Edits to a minibinder against a mycobacterial TetR-like protein

The target was a tetracyclin repressor-like C-terminal domain-containing protein from Mycobacterium sp., and the sequence used may represent just one domain. Its binding site was a mostly helical surface, with nonpolar side chains bordered by charged ones. All structures and effects described here came from a computational model and have not been verified by measurement.

Target sequence: MTRRAYGKPRHRVNQMTTENAVSAQQRRKFVDAALTELALVGVDRFSIDRVARRVGVDPEVITAIWHDRRVLLMDAVLSNAQEHVPVPDTGSLRGDLTAYVRAQIEYHNSEQRRALFHAFLPNHANDLDGTEVRPDFWNIRIERMSVMLERAARRGELRDGLDTSEAMKMLSAAINFDTVYTDGPVRPDYAEVVLDIFLRGVNR

Starting binder, 71 residues: SLSEFLASGSSAANELLADLFAISKLKEQSGGDEADQEEIEEARQNAIDKAEEYGFSEEEAREELRSRGLL

Predicted starting complex, target first:
Amino acid sequence: MTRRAYGKPRHRVNQMTTENAVSAQQRRKFVDAALTELALVGVDRFSIDRVARRVGVDPEVITAIWHDRRVLLMDAVLSNAQEHVPVPDTGSLRGDLTAYVRAQIEYHNSEQRRALFHAFLPNHANDLDGTEVRPDFWNIRIERMSVMLERAARRGELRDGLDTSEAMKMLSAAINFDTVYTDGPVRPDYAEVVLDIFLRGVNR
Amino acid sequence: SLSEFLASGSSAANELLADLFAISKLKEQSGGDEADQEEIEEARQNAIDKAEEYGFSEEEAREELRSRGLL
């Protein structure tokens, strides 16, 4: 007969399983490896197999998450953009747009952005199988950043009849002009020009 | 100079920046073993070779890497 007191286990732990935590960490490793491979070999030679070898897993582990190389590549580049230009929430339209435009221009001028987008966004003549990734990237970015305008609308800060998605698309196009057409840096003072014009166009 | 070239925004400069970014990522991910160090050194040599293709000396390329903490 044991003399050990009967101890009740404590059932107070309310955490994700260890498997979920490891999976989240592994997803970050796969994304980082994808960015590394993109920079090393460019979009044309980028592959799930290369990423899998870099992280030491079977390719099926990666395709179970992202299905194919284009989805992985898009998610990796979107994650990098979100990390550097998160959606602002300052409580006002002007505050949000000021933070966004300045952060976006700083990111566009950064060497990291230039390196990744050179490797990711080849010209249309040479990237037939990557065409669908490029439109999806921009559509997702526009949708995420449109939250600033949607919040401003709920606060009554926008003029009547504004299509917030189209307005955000116009703002994005203005910021991206030099990146798309001239490969030059965006002027530091361009933020004030863009903000002045855009706010006059969308304010109540 | 190579620094001015990298600041230029040209397609060639961005191509070399991609090589520098790869070195940075490899160093960040390194566990410190010999295989990792060999891969980092290969990436360094690729960047040096690319800089030489654009008309810069190996010494200029190595100094640029050193100034960035990549060497």

The site was built mainly from target residues D32 to L40 and E111 to A119, together with R54. The binder laid its second helix across this surface, with further contacts from helices 1, 3 and 4. Each design below carried one edit and was compared with the parent sequence, meaning the best design up to that point.

1. Changing A to V at position 18, in helix 2, was predicted to improve binding. The alanine had packed only against target A115, whereas valine also reached A39, H118 and A119. Its two extra methyl groups probably filled spare room among these mostly small side chains. The edit was carried forward into the parent sequence.

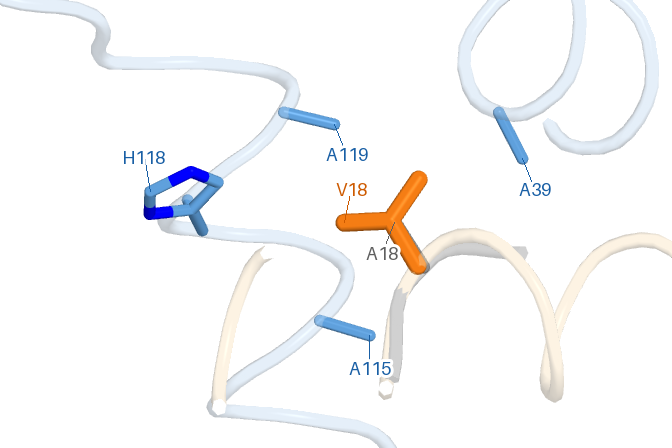
A to V at position 18 beside target A39, A115, H118 and A119, with the old side chain gray, the new one orange and the target's residues blue. Only one of the repeated predictions is pictured each time, with dashes for its possible hydrogen bonds; the description keeps to bonds found in a majority of the models.

2. With L to E at position 6, in helix 1, computed binding went down sharply. The leucine's backbone had hydrogen-bonded to target R114. In the new, shifted pose that bond went to R144, the glutamate lay near target E143, and binder L17 lost its contact with A115. Repulsion between the two carboxylates may have added to the cost.

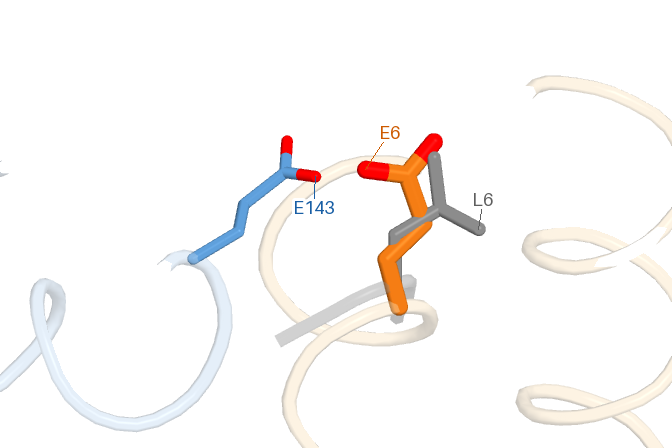
L to E at position 6 near target E143, with the old binder laid onto the new pose.

3. The design with L to F at position 26, in helix 2, came out far behind in the prediction. Leucine had packed against target T36 and L40, but phenylalanine found no consistent partner and the binder sat in a different pose. The rigid ring was presumably a poor fit for the space.

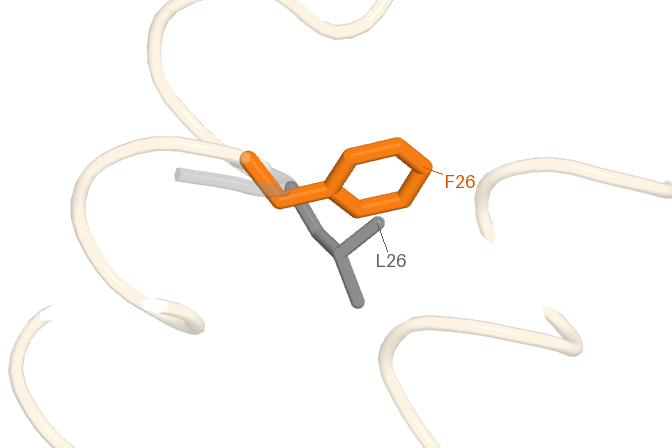
L to F at position 26, with the old binder laid onto the new pose and no target residue near enough to draw.

4. An edit of V to S at position 18 was expected to give a much weaker binder. Serine made a hydrogen bond to the backbone of target A115 but gave up all of valine's packing, and binder F21 lost touch with L35. One polar bond apparently could not repay the loss of nonpolar contact.

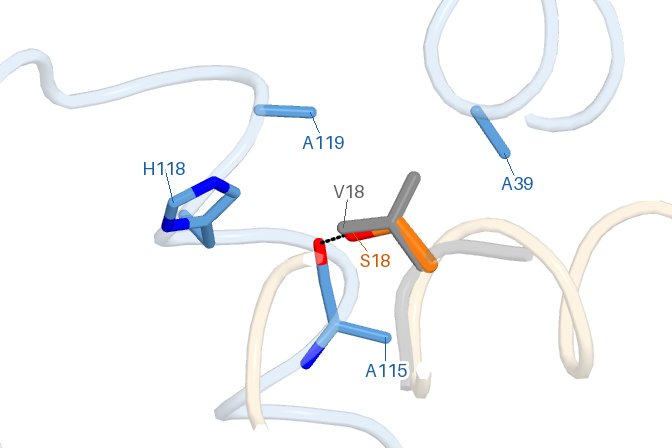
V to S at position 18, with target A39, A115, H118 and A119.

5. Replacing L with Y at position 6 was predicted to impair binding severely. Where the parent sequence had a backbone hydrogen bond to target R114, the model could no longer place the binder reliably. The bulky ring may have disturbed how helix 1 sat, but there were no dependable contacts to show it.

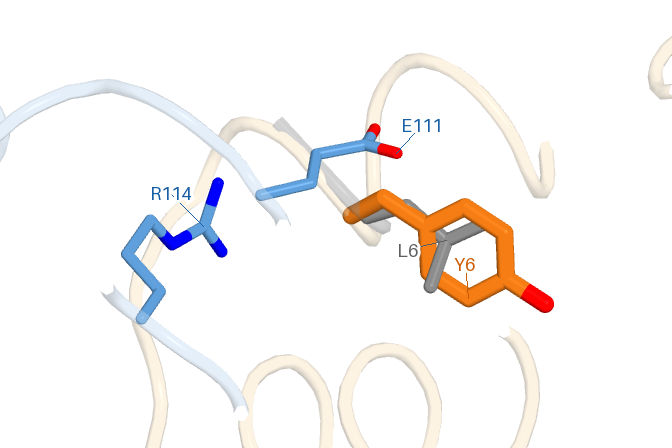
L to Y at position 6 with target E111 and R114, the variant laid onto the earlier design's pose.

6. After V to L at position 18, computed binding stayed about level. Leucine kept target A39, A115 and A119 but not H118, and binder L17 and F21 both lost contact with A115. The site seemed to accommodate a longer aliphatic side chain without profiting from it, and valine stayed.

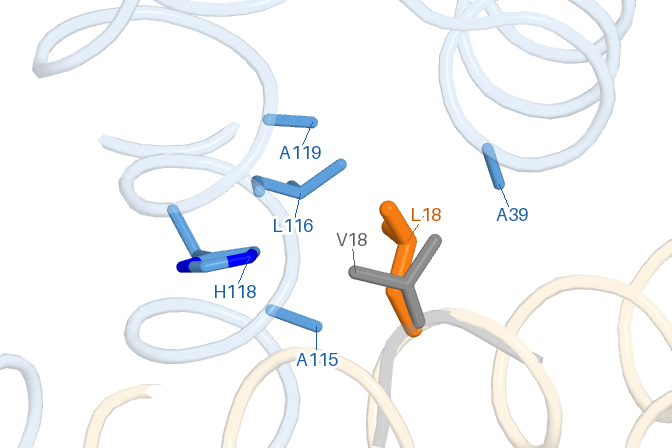
V to L at position 18, with target A39, A115, L116, H118 and A119.

7. The design carrying L to G at position 26 was far inferior by the score. With no side chain there, the packing against target T36 and L40 disappeared and the binder adopted another pose. Glycine's flexibility could also have weakened helix 2.

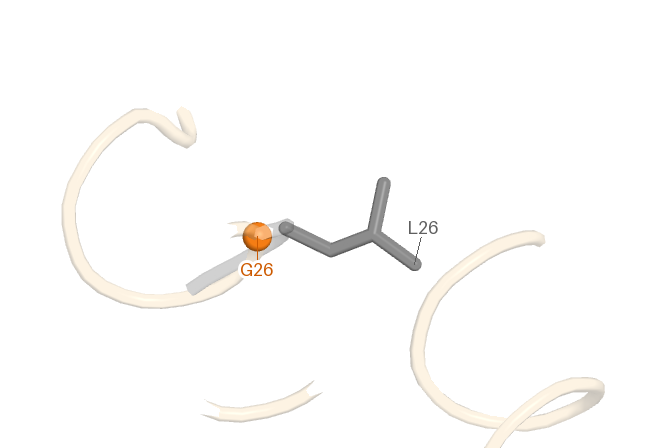
L to G at position 26, with the old binder laid onto the new pose and no target residue within drawing range.

8. Changing Q to L at position 29, in helix 2, left predicted binding essentially unchanged. Glutamine had hydrogen-bonded to target T36 and the backbone of D32, and leucine packed against the same two residues. Nonpolar contact appeared to be a fair exchange for those bonds, and the parent sequence kept its glutamine.

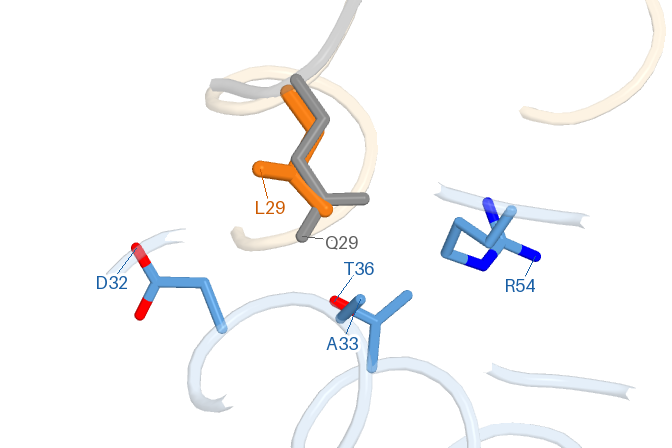
Q to L at position 29, with target D32, A33, T36 and R54.

9. With V to F at position 18, the design fell far behind in the prediction. Valine's fit against target A39, A115, H118 and A119 gave way to a complex with no trustworthy pose. Since leucine had been tolerated, the likeliest reading was that an aromatic ring exceeded the available room.

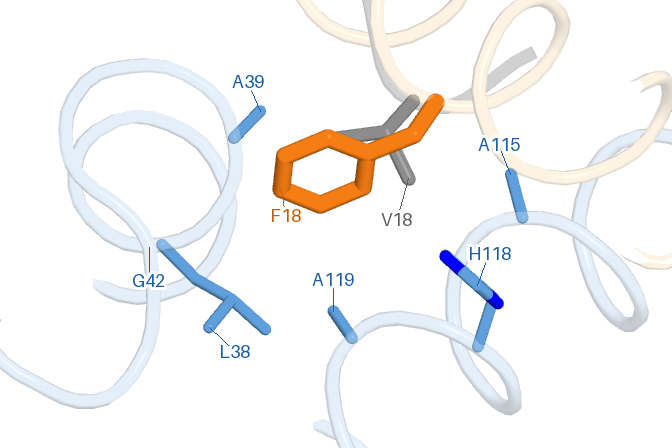
V to F at position 18, with target L38, A39, G42, A115, H118 and A119.

10. The edit of L to M at position 6 yielded a design about equal by the score, and it was not retained. The backbone hydrogen bond to target R114 survived. Methionine, being nonpolar, flexible and close to leucine in size, probably preserved the seating of helix 1 in a way that glutamate and tyrosine had not.

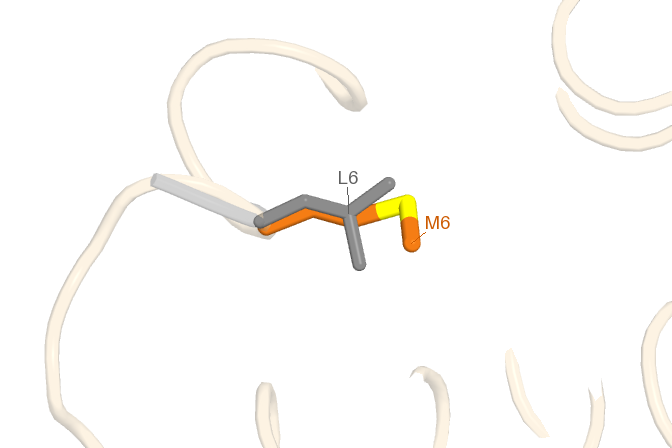
L to M at position 6, with no target residue close enough to draw.

11. Computed binding dropped steeply with A to V at position 7, in helix 1. Alanine had only grazed target R114. After the pose shifted, valine brushed Q82 and V147, and binder L17 no longer packed on A115. Such faint contacts hardly explained the loss, although valine's branching and lower helix propensity may have unsettled the helix.

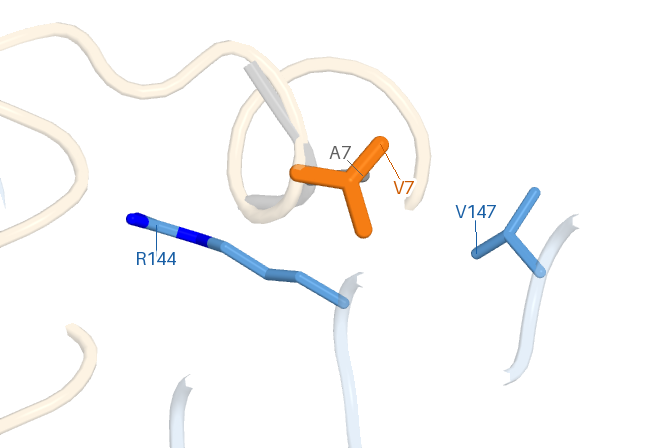
A to V at position 7 with target R144 and V147, the old binder laid onto the new pose.

12. Substituting D for A at position 22, in helix 2, was expected to make a weaker binder. Alanine had nestled against target A39 and L40. The binder now took a different pose, in which aspartate formed a salt bridge with R70 but also lay near the negative D136. The original nonpolar patch probably could not accept a charge.

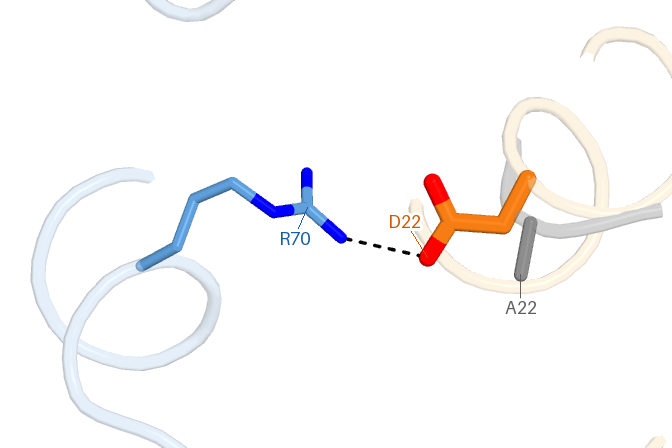
A to D at position 22 with target R70, the old binder laid onto the new pose.

13. An edit of L to I at position 26 was predicted to impair binding greatly. Isoleucine held on to target L40 but lost T36, and the pose shifted. The two side chains are isomers, so this result, alongside phenylalanine and glycine, suggested that leucine's particular shape mattered for spanning both partners.

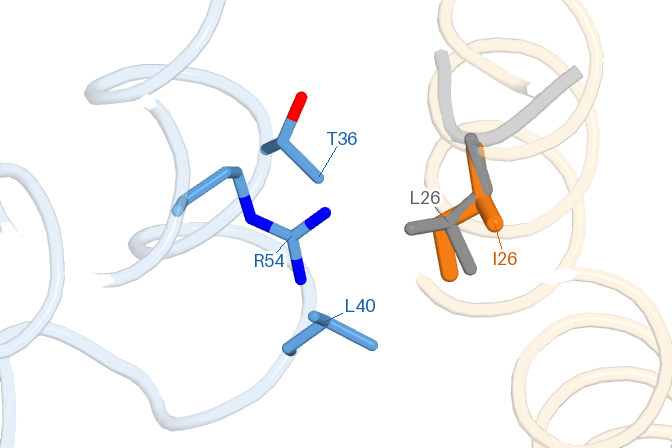
L to I at position 26, with target T36, L40 and R54.

14. The design with A to Y at position 13, in helix 2, proved much inferior by the score. Alanine had made only glancing contact with target R114, and with tyrosine the binder's placement became uncertain. Crowding was plausible, but the contacts could not establish a cause.

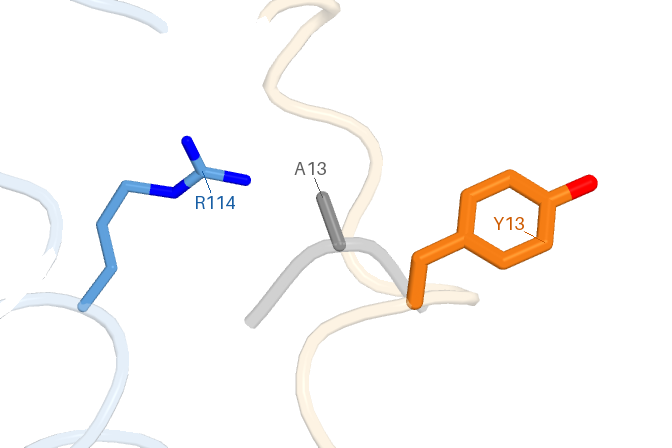
A to Y at position 13, with target R114.

15. With Q to D at position 29, computed binding went far down. Glutamine's hydrogen bonds to target D32 and T36 were replaced by no pose the model could settle on. Because uncharged leucine had been accepted here, a negative charge beside D32 was the likely trouble, perhaps compounded by aspartate's shorter reach.

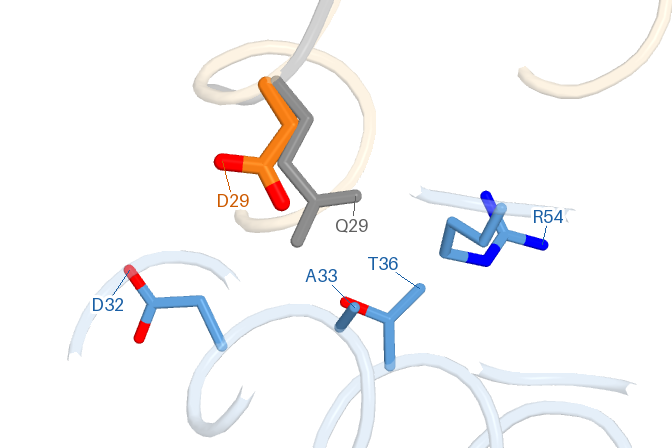
Q to D at position 29 with target D32, A33, T36 and R54, the variant laid onto the earlier design's pose.

16. Changing R to K at position 68, in helix 4, was expected to produce a far weaker binder. Both residues formed a salt bridge with target E111, yet the pose shifted with lysine. Arginine's longer reach and broad guanidinium group may have mattered, though the contacts alone did not account for so large a loss.

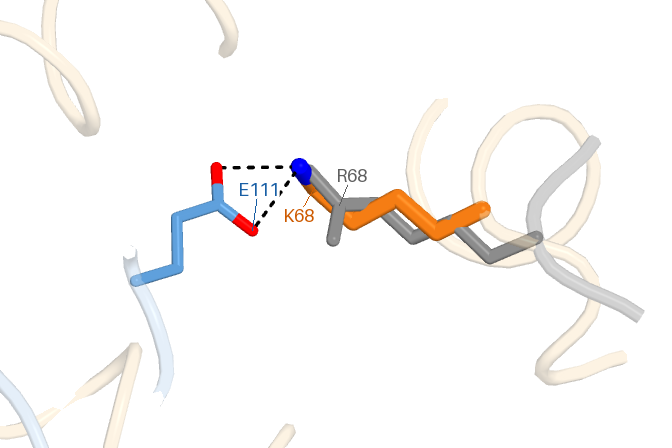
R to K at position 68, with target E111.

17. The design with K to Q at position 25, in helix 2, came out ahead in the prediction. Lysine had formed a salt bridge with target D32 and packed on T36. Glutamine gave up the bridge, kept the packing and added a hydrogen bond to T36, while binder L17 lost contact with A115. A neutral amide may have suited this spot better than a charge that is costly to desolvate. The edit was carried forward.

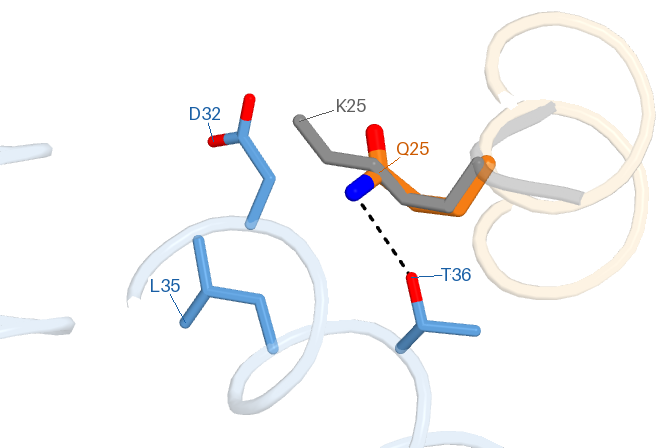
K to Q at position 25, with target D32, L35 and T36.

The best design overall combined A to V at position 18 with K to Q at position 25. It came out far ahead of the starting binder in the prediction, and its interface was modelled with confidence.

Final binder: SLSEFLASGSSAANELLVDLFAISQLKEQSGGDEADQEEIEEARQNAIDKAEEYGFSEEEAREELRSRGLL

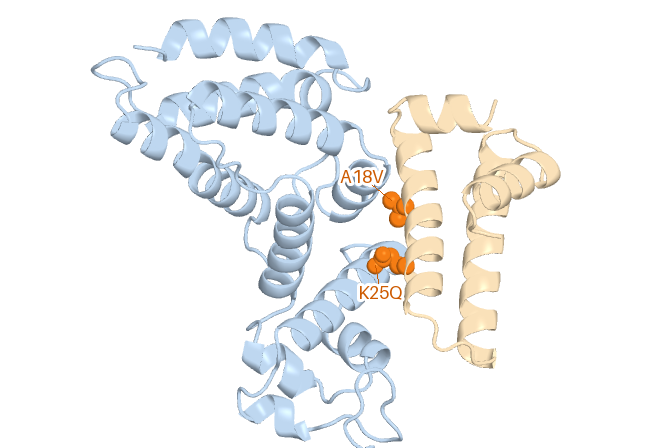
The whole final complex, with the target pale blue, the binder pale orange and the side chains changed from the start as orange spheres.

For this target, the predictions favored a closely fitted nonpolar face on binder helix 2. Position 18 needed a medium aliphatic side chain, valine or leucine, against target A39, A115 and A119. Position 26 did best with leucine across T36 and L40, and position 22 preferred alanine to aspartate. Binder L17 and F21 completed that face, with F21 against target L35, A39, Q112 and L116, though neither was varied.

Around this core, the predictions favored uncharged residues near target D32 and T36: glutamine at position 25, and glutamine or leucine at 29. They also favored arginine at 68 opposite E111, and leucine or methionine at 6, whose backbone bonded to R114. The links from binder N14 to target R114 and from binder E39 to target R54 were present but untested. The changes to avoid, by the model's account, were aromatic rings at 6, 13, 18 and 26, acids at 6, 22 and 29, serine at 18, glycine or isoleucine at 26, valine at 7 and lysine at 68.